# Reading a minibinder interface on a STAS/SEC14 domain protein

The target is a STAS/SEC14 domain-containing protein from Maricaulis, possibly a single domain of it.

Target sequence: MEGVDMRIHGSVLEIRTEGERTHANGSSAANTFESFLLAMDPPGVLFDIRGAHYVFSDLEWQERARSLARMCQGRLMTVVDREDQSEQTRAVLDIHTERGGRGRAFRSRAKALEWMRDMLAQA

Starting 64-residue binder: MKIDGKSIWFSFSELKAVSDTPEELFNEFVEILKSSDFDADDGVISEESAEKAEAILKKVEKEK

This is the structural model for those sequences.
């Protein structure tokens, strides 16, 4: 499953995507991610999508965004993105926020992790 | 498992293999990751935890 890596930073689960991402190759990664998410039950999840190019229709992306928001419900969420990915990021974060979640976008991974540590320390 | 200087990543191929194992091995792997003392900046895993995680990955690969 090339183009998707996982890393652990304290209590934060980080998912990094790289390269061309299609609906088909993303489905297997999503299943594996869900298994680890449920078992680890992290209070925060960081998605670093800066290296990825998503070849998704609008409907496919909305479906994926709903799935990601569902899996991260009750967890702090950050997305580290490029400026040209802000619509993709907004789709996920809007759903997460609609469901009462806290989430934010960043251009820098370091700043995302800093914010998450601050937010999680307040709990 | 890739160690790139200060960072440790798990490919989804490795994670999928572990997630498909019997629940006992999967839970053991998860507990190793959750108990690890990662440096927040680099995500550096301890040598002990890395050895334990690698042993599980090798066991899973051998059984598959």
């Amino acid at each position: 499953m090339e183009g998707v890596d996982m890393r652990i930073h304290g209590s934060v689960l980080e998912i990094r995507t790289e390269g061309e991402r299609t609906h088909a190759n993303g489905s297997s990664a999503a299943n594996t991610f869900e298994s680890f998410l449920l078992a680890m039950d992290p209070p925060g999840v960081l998605f670093d999508i800066r290296g990825a190019h998503y070849v998704f229709s609008d409907l496919e992306w909305q479906e994926r965004a709903r799935s990601l928001a569902r899996m991260c419900q009750g967890r702090l969420m950050t997305v580290v993105d490029r400026e040209d990915q802000s619509e993709q990021t907004r789709a996920v974060l809007d759903i997460h926020t609609e469901r009462g979640g806290r989430g934010r976008a960043f251009r820098s991974r370091a700043k995302a992790l800093e914010w998450m540590r601050d937010m999680l320390a307040q709990a | 498992m890739k160690i790139d200087g200060k960072s440790i990543w798990f490919s989804f191929s490795e994670l999928k293999a572990v997630s498909d194992t019997p629940e006992e091995l999967f839970n053991e792997f998860v507990e190793i990751l959750k108990s690890s003392d990662f440096d927040a900046d680099d995500g550096v895993i301890s040598e002990e935890s890395a050895e334990k995680a690698e042993a599980i990955l090798k066991k899973v690969e051998k059984e598959k």

The site combines target strand residues V4 to I8 with a largely hydrophobic helix face bearing T32, F36, A39 and M40. The binder lays its second strand alongside target M6 and its first two helices against that face. All structures are computer models, and all outcomes are predictions drawn from them, not measurements.

Substitutions are always in the binder. Each variant is built on and compared with the running best, initially the starting design.

## Variant 1

Problem: What follows from F12M+S19V+A40F, in helix 1 and a loop?

Solution: Predicted affinity increases, and this becomes the running best. Binder M12 keeps phenylalanine's contacts, including a backbone hydrogen bond with target V4. V19 packs against target S35 and F36, where serine made little contact. F40 reaches target H9, V12, L113, M116 and R117, which alanine left uncovered. Extra hydrophobic burial probably helps, though no substitution is isolated.

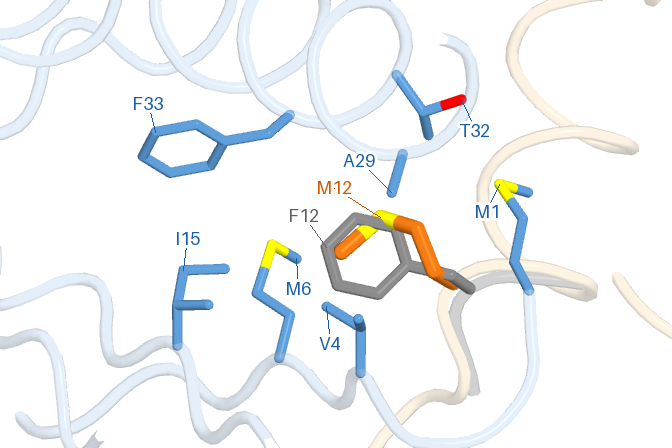
F12M, with the old side chain gray, the new one orange and target residues, including V4, A29 and T32, blue. Each close-up shows one of several predicted models, with close polar atoms joined by dashes; the text counts only contacts that most of the models share.

## Variant 2

Problem: How do the loop substitutions T21I+D37N fare?

Solution: The variant underperforms in silico and is dropped. Neither position holds a steady target contact before or after. Elsewhere, backbone hydrogen bonds form, while binder W9 loses target M6 and E14, so the effect may be indirect.

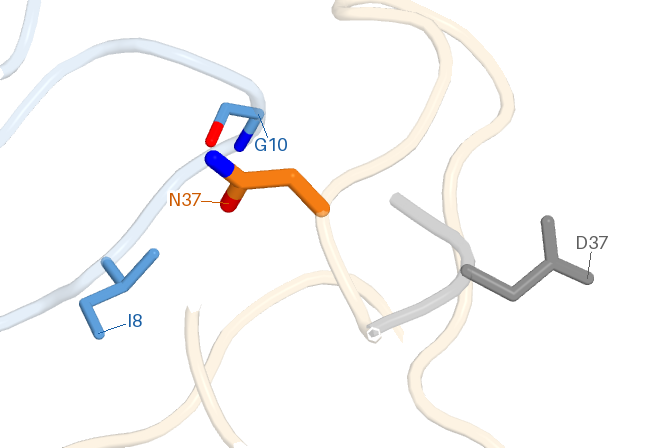
D37N near target I8 and G10, with the old binder laid onto the new pose.

## Variant 3

Problem: What does I8V+K58D do in strand 2 and helix 3?

Solution: The pair is predicted to be tolerated, leaving the running best unchanged. Either side chain at binder position 8 only grazes target M6 and R7, and position 58 has no steady contact.

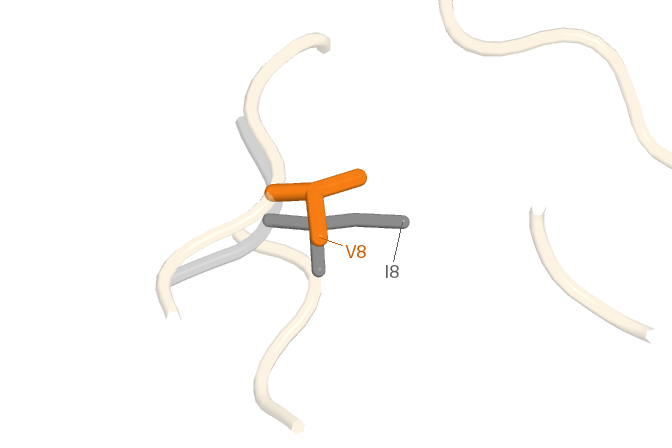
I8V, with no target residue close enough to draw.

## Variant 4

Problem: How does V18L+S49T, in helices 1 and 3, compare?

Solution: It is a poorer predicted binder and is set aside. Leucine packs on target F36 as valine did, and position 49 stays uninvolved. Binder K16 gains a hydrogen bond to target S28, but both it and M12 lose target M1. The larger leucine may nudge helix 1.

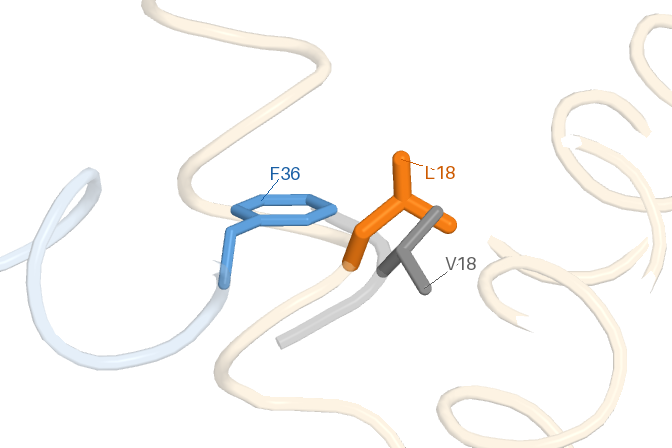
V18L beside target F36.

## Variant 5

Problem: What comes of F26L+K34R+F38N, in helix 2 and the following loop?

Solution: The combination is predicted to diminish binding and is not kept. Binder L26 retains target F36 and A39, while R34 trades packing on target M40 for a hydrogen bond to its backbone and contact with target I8. Small, polar N38 loses the ring's packing on target I8 and G10, a plausible cost, although the pose also shifts.

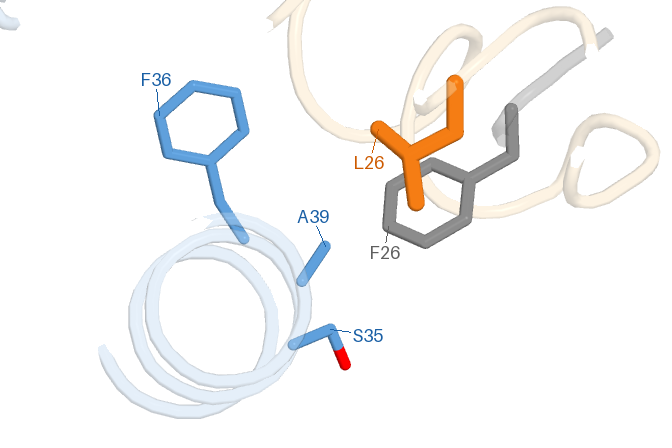
F26L with target S35, F36 and A39.

## Variant 6

Problem: What is the effect of K2R+D42T, in strand 1 and a loop?

Solution: Predicted affinity increases greatly, giving a new running best. Binder R2 forms a salt bridge with target D5 that lysine lacked, despite lying near positively charged target R16. Position 42 goes from brushing target R7 to brushing H9, and binder F38 gains a backbone hydrogen bond with target G10. Either new interaction could contribute.

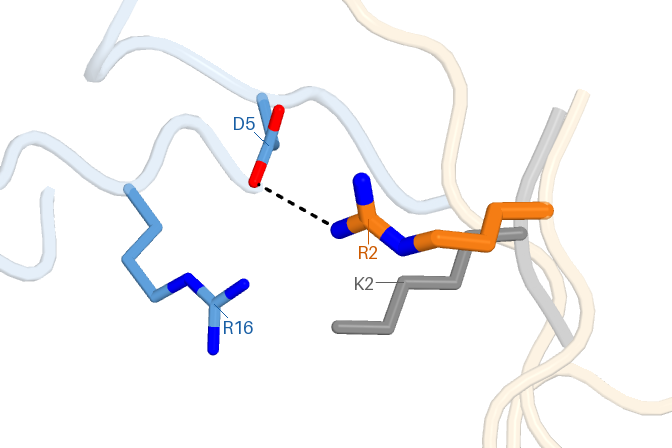
K2R with target D5 and R16.

## Variant 7

Problem: How does D4E+K62A, in strand 1 and helix 3, perform?

Solution: It underperforms in silico, so the running best stands. Longer than aspartate, binder E4 reaches target R16 to form a salt bridge, while position 62 remains out of contact. However, binder F38 loses its backbone bond with target G10. An exposed ion pair may not repay that loss.

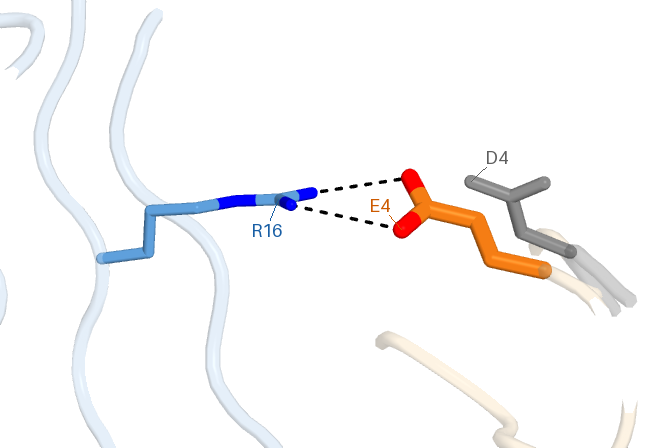
D4E beside target R16.

## Variant 8

Problem: What happens with V44A+E61R, in a loop and helix 3?

Solution: This is a better predicted binder and becomes the running best. Neither position steadily touches the target before or after, and binder W9 loses target E14. The contacts do not explain the gain.

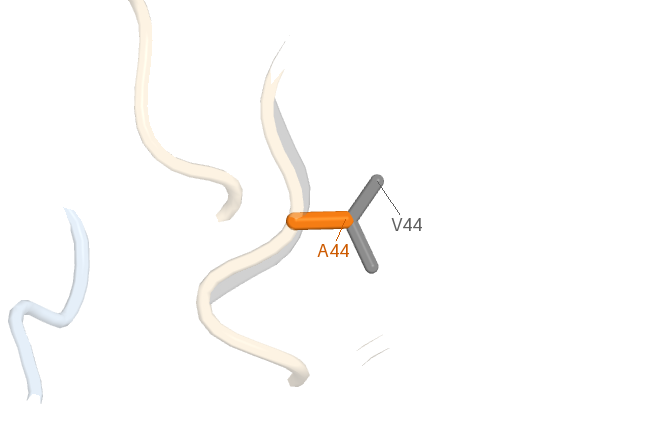
V44A, with no target residue near enough to show.

## Variant 9

Problem: How does F29L+F38M, in helix 2 and the following loop, fare?

Solution: It is predicted to be highly damaging and is discarded. Binder L29 still meets target F36. M38 keeps target I8 but loses both packing and backbone bonding with G10, and the contacts of binder strand 2 rearrange. As with asparagine, the loop may miss its rigid ring.

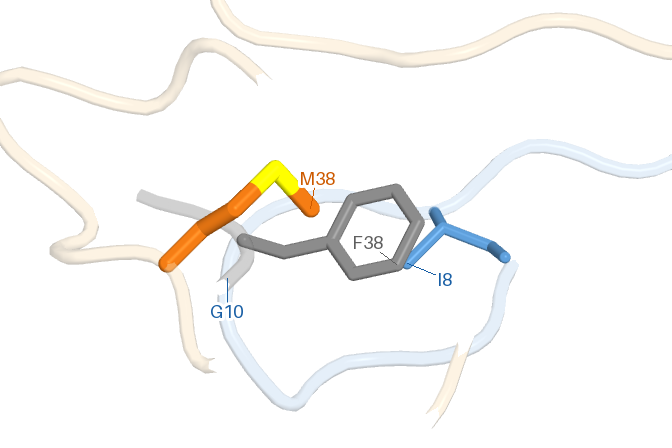
F38M near target I8 and G10, with the old binder laid onto the new pose.

## Variant 10

Problem: What does L15G+V18L do in helix 1?

Solution: Predicted affinity decreases sharply, and the running best stays. Binder L15 packed on target M6 and F36, which glycine hardly reaches, while position 18 keeps F36. Glycine probably leaves a cavity and loosens the helix, though V18L also appeared in an earlier losing variant.

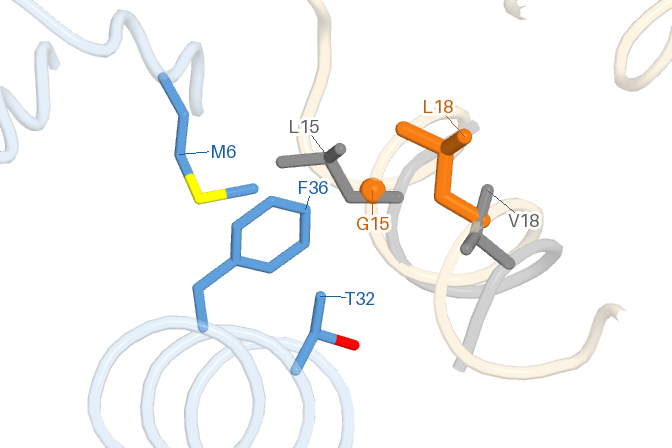
L15G+V18L with target M6, T32 and F36.

## Variant 11

Problem: How does S13K+V19S+S35T, in helices 1 and 2, compare?

Solution: Predicted binding is about the same, and the variant is not adopted. Binder position 13 remains marginal near target M1, and position 35 makes no steady contact. Restoring S19 gives up firm packing on target S35 and F36, suggesting that valine contributed little to the gain in variant 1.

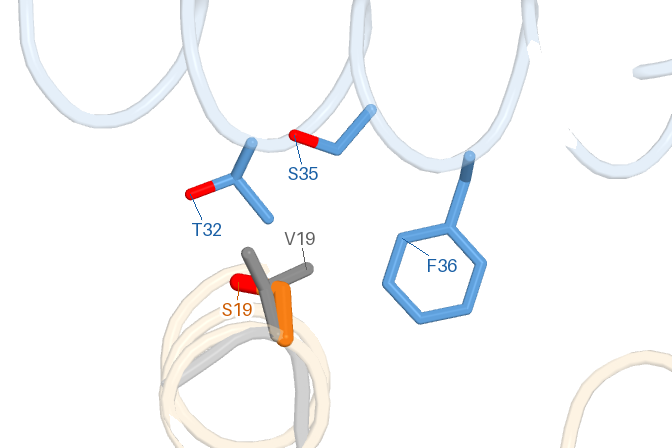
V19S with target T32, S35 and F36.

## Variant 12

Problem: What results from F29Y+D39R, in helix 2 and the following loop?

Solution: The pair badly underperforms in silico and is dropped. Binder Y29 still packs on target F36, but brings a hydroxyl to a hydrophobic patch. R39 reverses a charge and, like aspartate, only skims the target near G10. Binder M12 loses its backbone bond with target V4. Either substitution could be disturbing the fit.

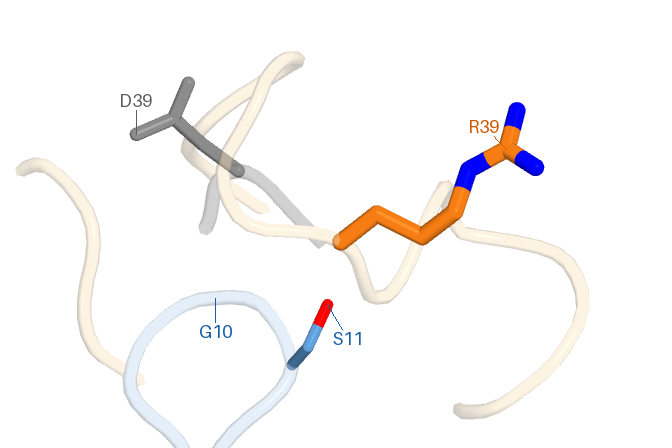
D39R near target G10 and S11, with the old binder laid onto the new pose.

## Variant 13

Problem: What about L33Q+F40S, in helix 2 and the following loop?

Solution: This is a far poorer predicted binder and is not kept. Binder Q33 retains leucine's contacts, but puts a polar amide against hydrophobic target I8 and M40. S40 loses the backbone hydrogen bond to target H9 and all packing on H9, V12, L113 and R117. Both changes plausibly cost hydrophobic burial.

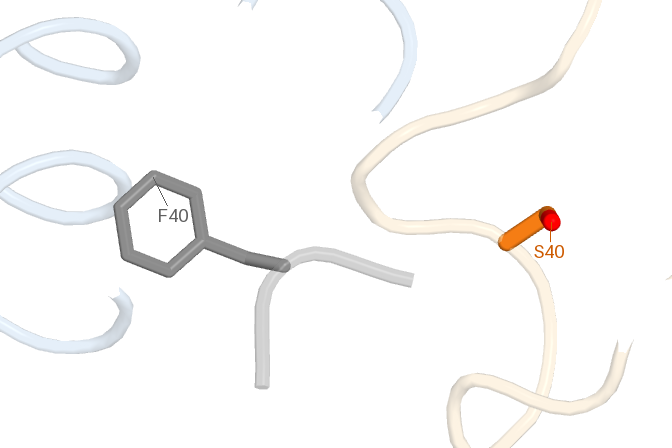
F40S with the old binder laid onto the new pose, and no target residue close enough to draw.

## Variant 14

Problem: How does K34F+D39E, in helix 2 and the following loop, perform?

Solution: It is predicted to diminish binding greatly, so the running best holds. Binder F34 packs on target M40 as lysine did, and position 39 stays peripheral, brushing target H9. These similar contacts leave the large drop unexplained.

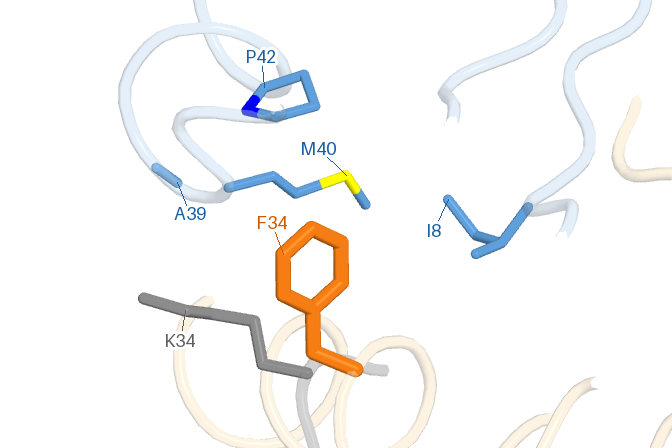
K34F with target I8, A39, M40 and P42.

## Variant 15

Problem: What follows from M12P+F40T, in helix 1 and a loop?

Solution: The pair is predicted to be severely damaging and is discarded. The pose is too uncertain to assign new contacts. Proline lacks the amide hydrogen that binder M12 may donate to target V4, and threonine is probably too small to cover the patch under binder F40.

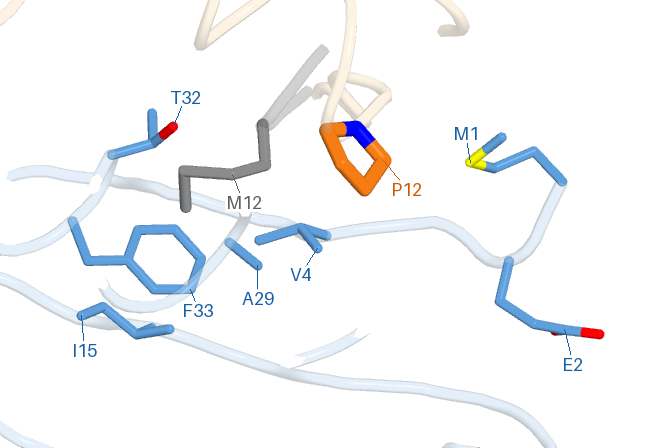
M12P with target residues including V4, A29 and T32.

## Variant 16

Problem: What does S7L+K34A do in strand 2 and helix 2?

Solution: Predicted affinity decreases steeply, and the running best is retained. Binder S7 hydrogen-bonded to target R7, which leucine's side chain cannot do. Alanine lacks the long hydrocarbon stem with which binder K34 packed on target M40. Either loss could matter.

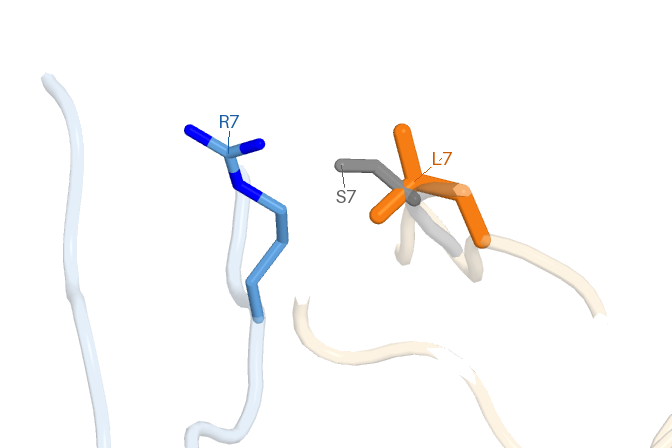
S7L beside target R7.

## Variant 17

Problem: How does L15Y+V19N+F40E, in helix 1 and a loop, fare?

Solution: It underperforms by a wide margin in silico and is set aside. Binder Y15 keeps leucine's packing and hydrogen-bonds to the backbone of target M6. N19 swaps packing for a hydrogen bond to target S35. E40 scarcely meets target H9 and R117, and binder D41 loses its salt bridge with R117. The new polar bonds apparently cannot replace these losses.

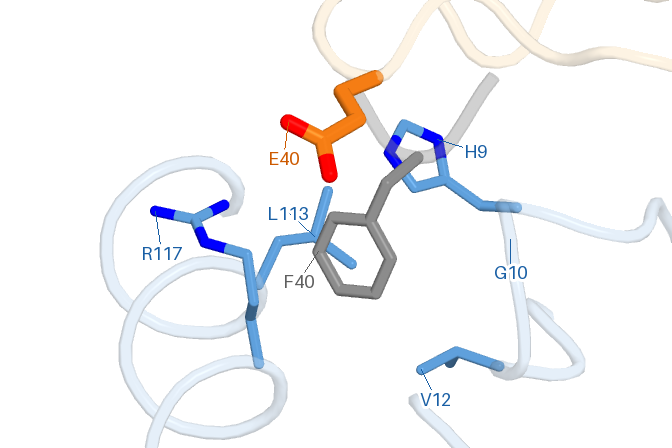
F40E with target H9, V12, L113 and R117.

## Variant 18

Problem: What comes of K34Y+F40T, in helix 2 and the following loop?

Solution: This is a much poorer predicted binder and is dropped. Binder Y34 keeps the packing on target M40 and adds a hydrogen bond to its backbone. T40 only grazes target H9, while binder F38 and D41 lose their bonds to target G10 and R117. The missing ring probably unsettles the loop.

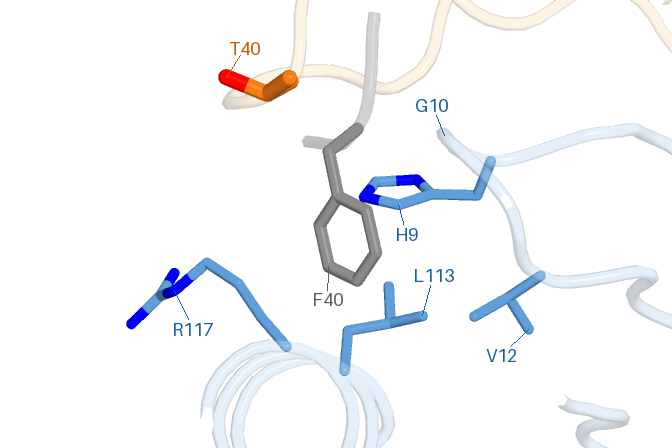
F40T with target H9, G10, V12, L113 and R117.

## What this target wants from a binder

The overall best is variant 8, which carries K2R+F12M+S19V+A40F+D42T+V44A+E61R. It has a confidently modelled interface and far outperforms the start in silico.

Final sequence: MRIDGKSIWFSMSELKAVVDTPEELFNEFVEILKSSDFDFDTGAISEESAEKAEAILKKVRKEK

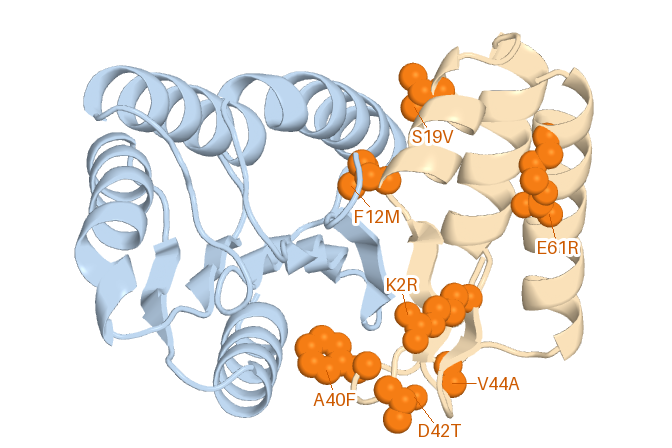
The final complex, with the target pale blue, the binder pale orange and side chains that differ from the start as orange spheres.

The predictions favor backbone pairing along the target's strand edge, with binder F10 bonded to target M6 and binder M12 to target V4. Alongside, binder W9 covers target D5 to R7 and R16, and binder S7 hydrogen-bonds to target R7. Arginine at binder position 2 accompanies a large gain, although its salt bridge is not a steady feature of the final model.

Around target F36 and M40, the models favor hydrophobic binder residues L15, V18, F26, F29, V30 and L33, bordered by K34. In the loop, they favor phenylalanine at 38, against target I8 and G10, and at 40, against target H9, V12, L113 and R117, with binder D41 pairing with R117.

The predictions argue against small or polar residues at binder positions 38 and 40, proline at 12, glycine at 15, glutamine at 33, and the replacements tried at 29, 34 and 39. Substitutions always come in groups here, so each individual preference remains an inference.